Nanobody substitutions against a Methylobacter YqcC family protein

A proline set within a helix was the most distinctive residue of the site on the target, a YqcC family protein from Methylobacter. Around it lay hydrophobic side chains, a lysine and an asparagine. All structures and binding effects described here were predicted by computation, and none was observed in an experiment.

Target sequence: MVCDKRQRIAELLFDVEVQLRRLNYWQVTVPSIEALSSGLPFSCDTLTFPQWLQFIFLPKMHNLIECSAPLPTACAITPYAKEYFKRTDAGVQTLLAHLNEIDTLLTDL

Starting nanobody sequence: EVQLVESGGGLVQAGESLRLSCAASGSISGIFFMGWYRQPPGKQREGVAAILSNGLTAYAESVKGRFAISKANAKNTVYLQMNSLRPEDTAVYYCKVDDGDLDYWGQGTQVTVSS

Modelled complex:
Amino acid sequence: MVCDKRQRIAELLFDVEVQLRRLNYWQVTVPSIEALSSGLPFSCDTLTFPQWLQFIFLPKMHNLIECSAPLPTACAITPYAKEYFKRTDAGVQTLLAHLNEIDTLLTDL
Amino acid sequence: EVQLVESGGGLVQAGESLRLSCAASGSISGIFFMGWYRQPPGKQREGVAAILSNGLTAYAESVKGRFAISKANAKNTVYLQMNSLRPEDTAVYYCKVDDGDLDYWGQGTQVTVSS
Repeated sequence: MVCDKRQRIAELLFDVEVQLRRLNYWQVTVPSIEALSSGLPFSCDTLTFPQWLQFIFLPKMHNLIECSAPLPTACAITPYAKEYFKRTDAGVQTLLAHLNEIDTLLTDL
Repeated sequence: EVQLVESGGGLVQAGESLRLSCAASGSISGIFFMGWYRQPPGKQREGVAAILSNGLTAYAESVKGRFAISKANAKNTVYLQMNSLRPEDTAVYYCKVDDGDLDYWGQGTQVTVSS
């Protein structure tokens, strides 16, 4: 059902937050404006991948959905996430699954 | 399609305060990020303060405790309260707005702090 894709993505964004909290990646301290101002993909020069999810990706996606604005059509989050977590044990499998489903839905838009 | 109007700059004495404002207008579908950047004389533009759509704020270390960013969502306006101003705060201050797709920049407003 095409009409449910944006709602499903919104649910997955919440599930990603739940996983970041459960895995103790959700931080209270906000990164500096310099760190938040990166122009590189995934803010790879200034933020860790969990920080990028928490402070860039989730707020941006929630905002786009709430405003009924166009969503990005190619994010390729899953390959980056798999590389970042390649030496992390089983605790991240659910997070990776959520990110993969988000990638799939965004690509199919 | 988005236009930014900055105001509030000027000449002040060290230790005084200024309040900058930036009003965003035009076809705005949603603002993810609003912030202030500055370019001191002869230097590169640097970040000063930002506020995200979820209300989180971030500051440059050099202005923490002296500057405060805030927004009025109903007016699509961001404010920068600058207290305890120092000569090194002298710069052109630029407003930036990010709607999740594109960055929009104001033309800048001059702030000059004399000793």

Residues were numbered sequentially along each chain, without an antibody scheme. At the start, the binder's CDR1 loop laid Phe32 against target Ile56, Pro59 and Lys60, its CDR2 loop met target Val30, Ile33, Phe55, Pro59 and Asn63, and its framework Tyr37 hydrogen bonded to target Ser37. Each mutant was made from, and compared with, the best design so far, called the template.

The G100M mutant, altered in CDR3, scored above the starting design. Glycine had only grazed target Lys60, whereas methionine packed against target Pro70, and the neighboring binder Asp101 gained a salt bridge to Lys60. The benefit may have come from covering the nonpolar proline ring, from the charge pair, or from both. G100M was carried forward.

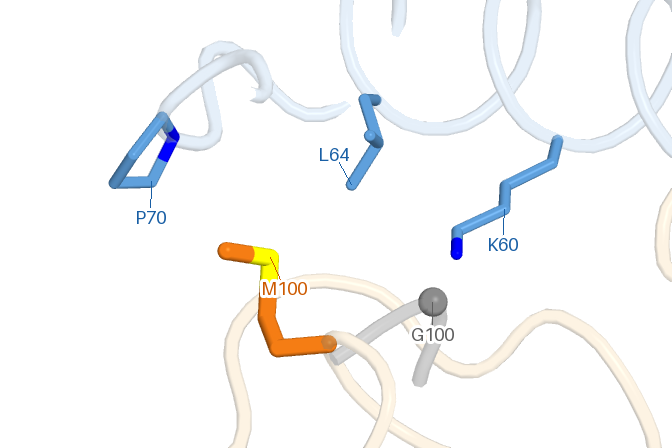
G100M beside target Lys60, Leu64 and Pro70, with the old side chain in gray, the new one in orange and target residues in blue. Only one of the repeated predictions is pictured each time, with dashes for its possible hydrogen bonds; a bond that most other predictions lack is treated as absent in the text.

With D101W, also in CDR3, predicted affinity was far lower than the template's. Tryptophan gave up the salt bridge to target Lys60 and lay against target Pro70 and Pro72, while binder Met100 added contacts with Lys60 and Pro72. The extra packing was apparently a poor exchange for a negative charge facing the lysine, and Asp101 stayed.

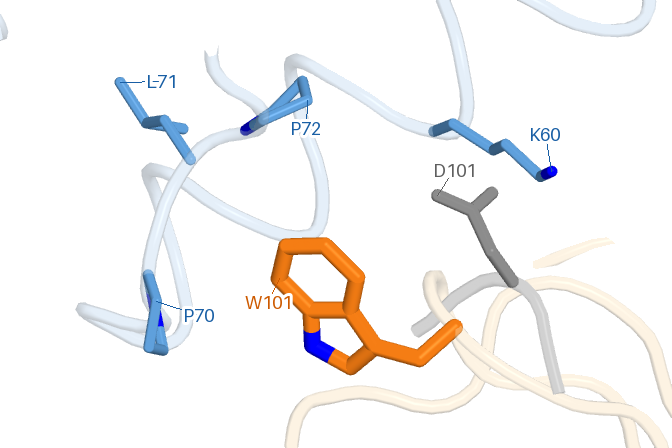
D101W with target Lys60, Pro70, Leu71 and Pro72.

T57S in CDR2 scored about level with the template and was not kept. Threonine and serine each made only glancing contact with target Val30, so the methyl group that distinguishes them seemed to have little to do at the interface.

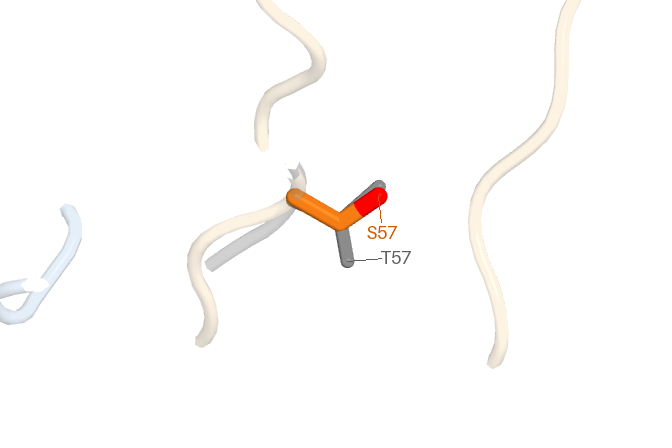
T57S, with no target residue near enough to be drawn.

The CDR2 substitution N54M was computed to be strongly unfavorable. Asparagine had rested on target Pro59, but the mutant could not be placed on the target with confidence, leaving no new contacts to examine. A short polar side chain may have suited this spot better than a long nonpolar one.

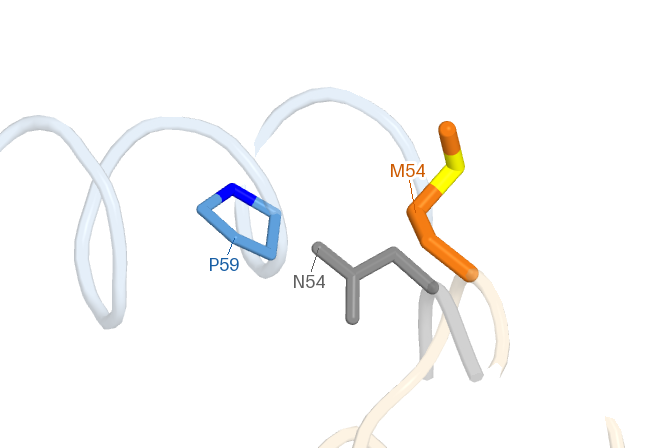
N54M next to target Pro59.

F32M, in CDR1, underperformed the template in silico by a wide margin. Phenylalanine had spanned target Ile56, Pro59 and Lys60, and with methionine no reliable bound arrangement emerged. A flat, rigid ring can cover a proline and the hydrocarbon stem of a lysine together, which a flexible chain of similar bulk perhaps could not.

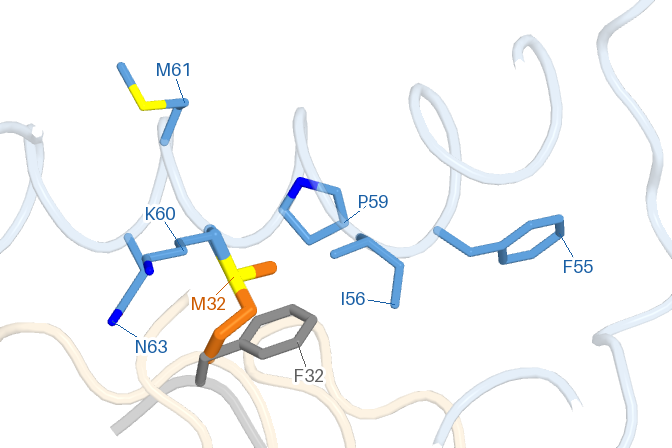
F32M among target Phe55, Ile56, Pro59, Lys60, Met61 and Asn63.

One position along CDR1, the F33R mutant was predicted to bind worse. The binder's phenylalanine had only brushed target Leu36 and Ser37, while arginine formed a hydrogen bond to the Leu36 backbone. That bond possibly failed to repay the cost of drawing a charged group out of water beside a hydrophobic surface.

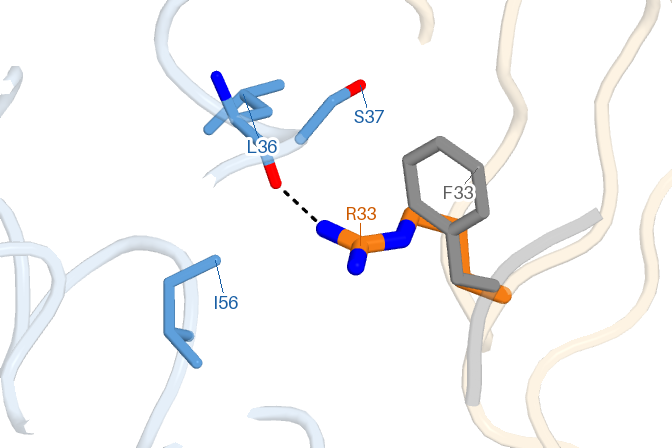
F33R with target Leu36, Ser37 and Ile56.

The CDR1 mutant F32S scored far below the template. The ring that had covered target Ile56, Pro59 and Lys60 was gone, and the modelled complex was too uncertain to interpret. Serine, being small and polar, presumably offered little to this largely nonpolar patch.

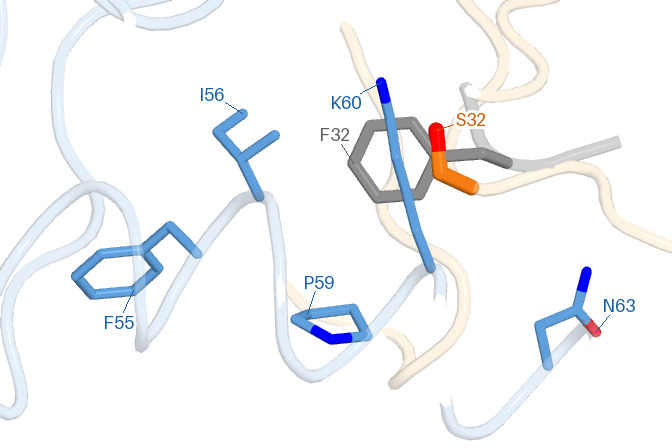
F32S among target Phe55, Ile56, Pro59, Lys60 and Asn63.

A58T, in CDR2, outperformed the template in silico. Alanine had packed against target Ile33. Threonine kept that contact, reached target Val30 and hydrogen bonded to the backbone of target Pro31, and elsewhere the backbone of binder Gly47 gained a hydrogen bond to target Glu34. With both a methyl and a hydroxyl group, threonine seemed well matched to a place where aliphatic side chains flanked an accessible loop backbone. A58T joined G100M in the template.

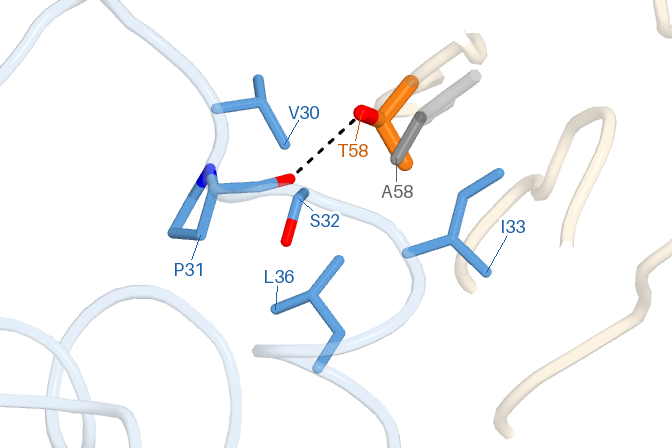
A58T with target Val30, Pro31, Ser32, Ile33 and Leu36.

For K96Y, at the base of CDR3, predicted affinity was much lower. Lysine and tyrosine alike lay at the very edge of contact with target Ser37, and binder Met100 gained packing against target Leu64. These contacts did not explain the loss, and Lys96 was retained.

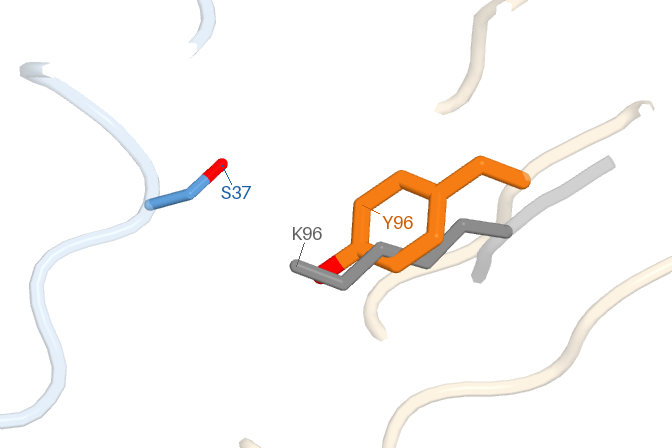
K96Y near target Ser37.

S29F in CDR1 was computed to be favorable. Serine had only skimmed target Cys67 and Ala69, whereas phenylalanine settled against target Pro70, the proline already met by binder Met100. A hydrophobic side chain plausibly suited this nonpolar stretch, where a helix gave way to a loop, better than a small hydroxyl did. The template now carried S29F, A58T and G100M.

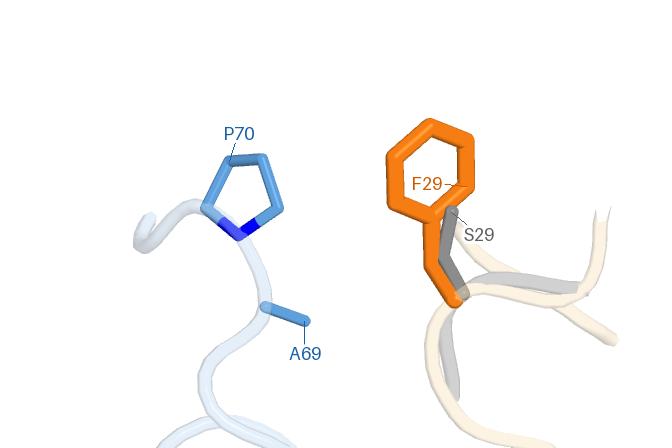
S29F beside target Ala69 and Pro70.

The F32V mutant in CDR1 was predicted to bind far worse than this template. Valine still touched target Ile56 and Lys60 but no longer reached Pro59, and the backbones of binder Gly30 and Ile31 lost their hydrogen bonds to target Asn63. Binder Phe29 moved from target Pro70 to Ala69, while binder Phe33 and Leu52 picked up target Leu36 and Phe55, respectively. The pattern suggested that the ring at position 32 both covered Pro59 and helped hold the CDR1 backbone against the helix.

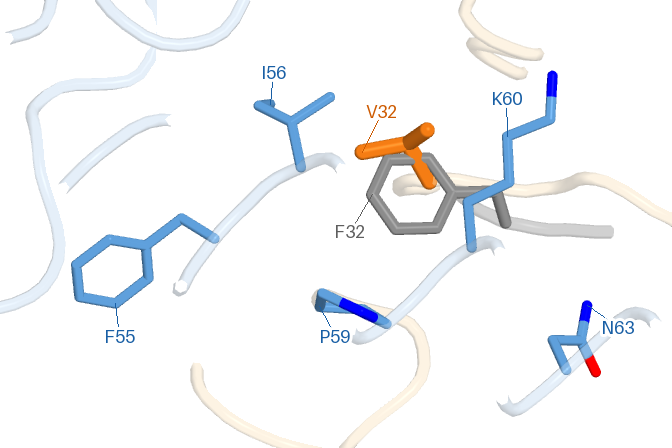
F32V among target Phe55, Ile56, Pro59, Lys60 and Asn63.

F29L, in CDR1, left predicted affinity essentially unchanged. Leucine lost the contact with target Pro70 and sat loosely by target Cys67 and Ala69, while binder Met100 gained packing against target Leu64. Direct contact between position 29 and Pro70 thus appeared dispensable, perhaps because the methionine compensated. The template kept Phe29.

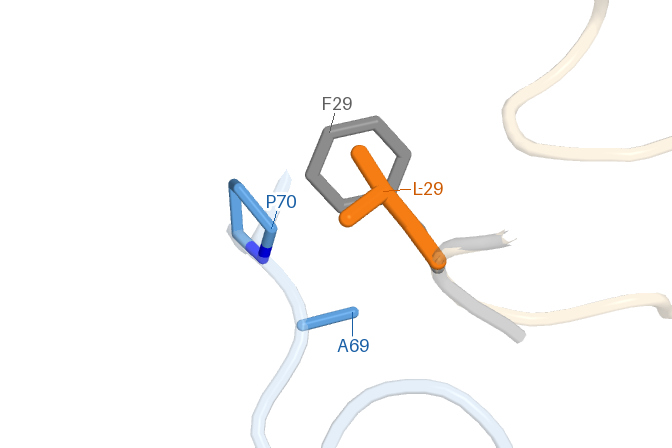
F29L beside target Ala69 and Pro70.

At the same position, F29V scored on a par with the template and was not adopted. Valine leaned on target Ala69 instead of Pro70, and binder Met100 again reached target Leu64. Since phenylalanine, leucine and valine fared alike, nonpolar character probably mattered more here than a particular shape.

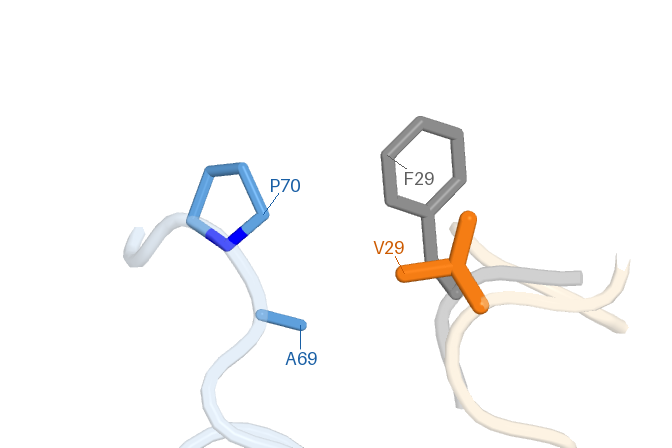
F29V beside target Ala69 and Pro70.

The CDR2 substitution L52H was computed to be highly unfavorable. Leucine had packed against target Leu36, and the histidine mutant yielded no trustworthy placement on the target. A polar, planar imidazole was likely a poor replacement in a contact between aliphatic side chains.

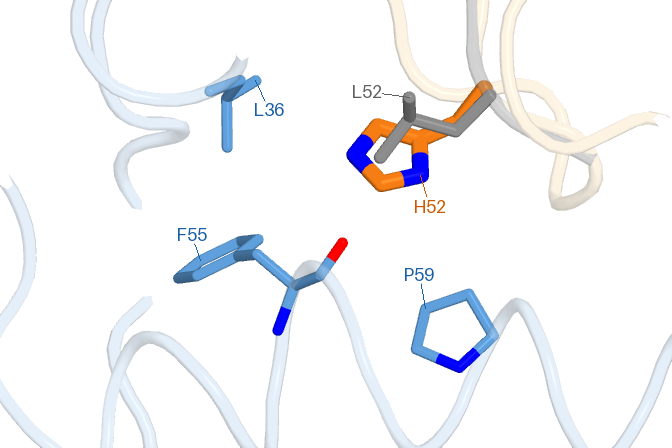
L52H with target Leu36, Phe55 and Pro59.

With F32Y in CDR1, the nanobody was predicted to bind about as well as before. Tyrosine preserved the packing against target Ile56, Pro59 and Lys60 and added a hydrogen bond to the backbone of target Phe55. This supported the aromatic ring as the important feature, with the new bond perhaps only replacing those the hydroxyl would make with water. Phe32 remained in the template.

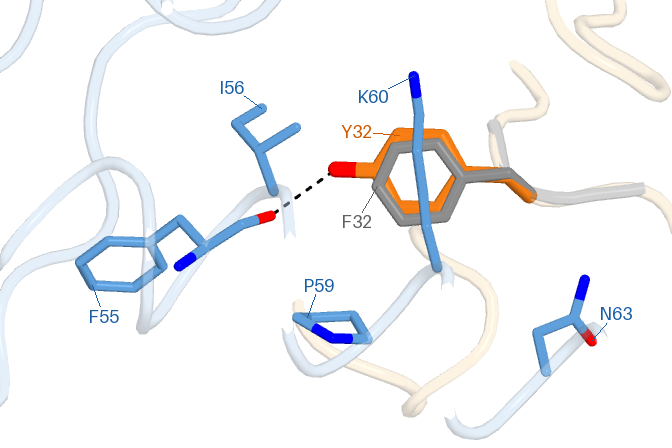
F32Y among target Phe55, Ile56, Pro59, Lys60 and Asn63.

S53W in CDR2 scored far below the template. Serine had sat against target Asn63. Tryptophan spread over target Pro59, His62, Asn63 and Glu66 and hydrogen bonded to the Pro59 backbone, but binder Asn54 lost its own contact with that proline. The bulky indole may have crowded its neighbor out of place, so that a broader contact made for a poorer fit.

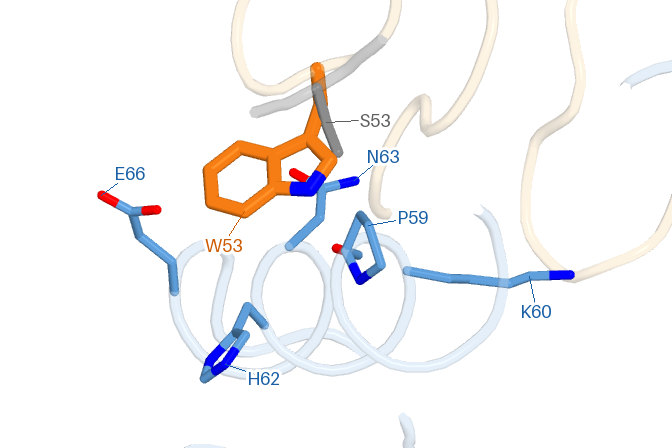
S53W with target Pro59, Lys60, His62, Asn63 and Glu66.

Y59F, at the end of CDR2, was computed to be roughly neutral and was not carried forward. Tyrosine had been only marginally in touch with target Ile33, and phenylalanine made no consistent contact with the target. The hydroxyl seemed to contribute little at this peripheral position.

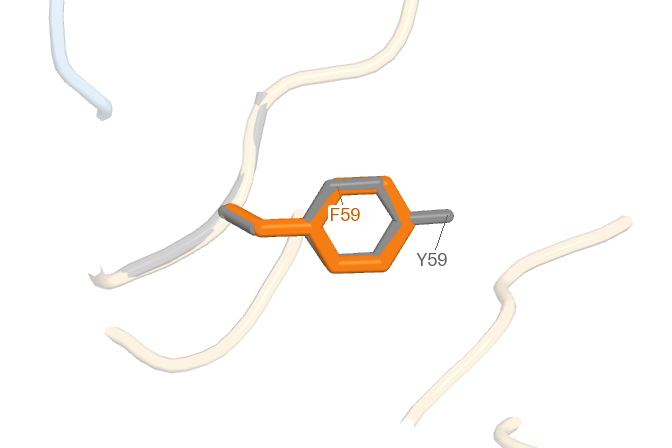
Y59F, with no target residue near enough to be drawn.

The CDR1 mutant F32K underperformed in silico. Lysine kept contact with target Ile56 but left Pro59 and Lys60, hydrogen bonding instead to the backbones of target Leu36 and Ser38. Binder Phe29 shifted from target Pro70 to Cys67 and Ala69, binder Phe33 replaced binder Ala50 against target Ile33, and binder Ile31 lost its backbone bond to target Asn63. The new polar bonds may explain why the penalty was milder than with methionine, serine or valine, though they did not make up for the ring.

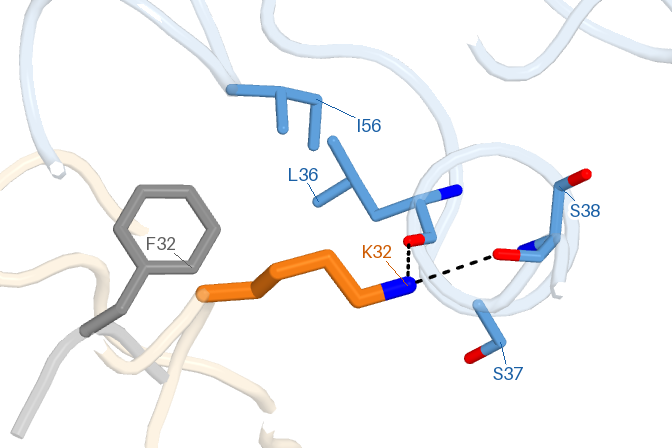
F32K, with the old binder laid onto the new pose, beside target Leu36, Ser37, Ser38 and Ile56.

F33L in CDR1 scored about the same as the template, which kept Phe33. Phenylalanine had made only faint contact with target Ile33 and Ser37, and leucine had no stable partner on the target. Unlike its neighbor at position 32, this position appeared not to need a ring, accepting another nonpolar residue although arginine had carried a cost.

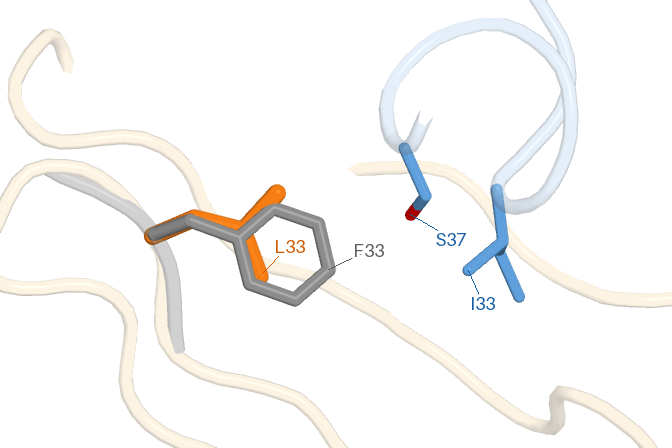
F33L near target Ile33 and Ser37.

The best design overall combined S29F, A58T and G100M. It scored far above the starting nanobody, and its interface was predicted with confidence.

Final sequence: EVQLVESGGGLVQAGESLRLSCAASGSIFGIFFMGWYRQPPGKQREGVAAILSNGLTTYAESVKGRFAISKANAKNTVYLQMNSLRPEDTAVYYCKVDDMDLDYWGQGTQVTVSS

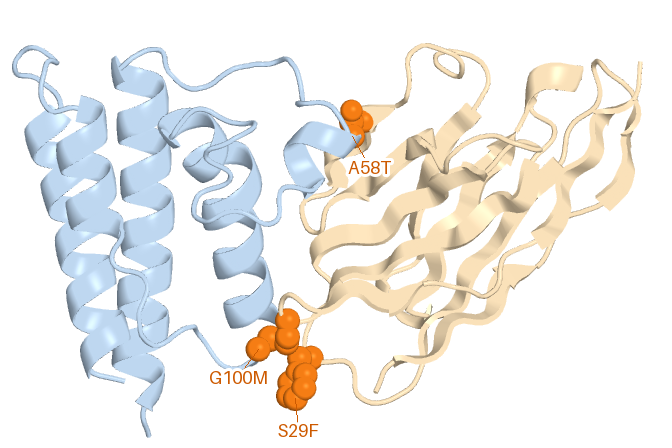
The whole final complex, with the target in pale blue, the binder in pale orange and the side chains that differ from the start as orange spheres.

The predictions favored a binder built around an aromatic ring, phenylalanine or tyrosine, at position 32, lying across target Ile56, Pro59 and Lys60. Polar contacts flanked that ring in the best design: the backbones of binder Gly30 and Ile31 bonded to target Asn63, and the acidic binder Asp101 paired with target Lys60. Along the same helix, the compact binder residues Ser53 and Asn54 were preferred to the larger ones tried. Near target Ala69 and Pro70, the models favored nonpolar side chains, with methionine at binder position 100 and phenylalanine, leucine or valine at 29.

On the other side of the site, the favored design set binder Leu52 against target Leu36 and used a threonine at position 58 to combine packing against target Val30 and Ile33 with a hydrogen bond to the target backbone. Binder Tyr37, Ala50 and Leu56 completed this surface but were never varied, while conservative changes at binder positions 33, 57 and 59 made little difference. Within the binder, the predictions argued against a nonaromatic residue at 32, arginine at 33, histidine at 52, tryptophan at 53, methionine at 54, tyrosine at 96, and trading the salt bridge at 101 for aromatic bulk.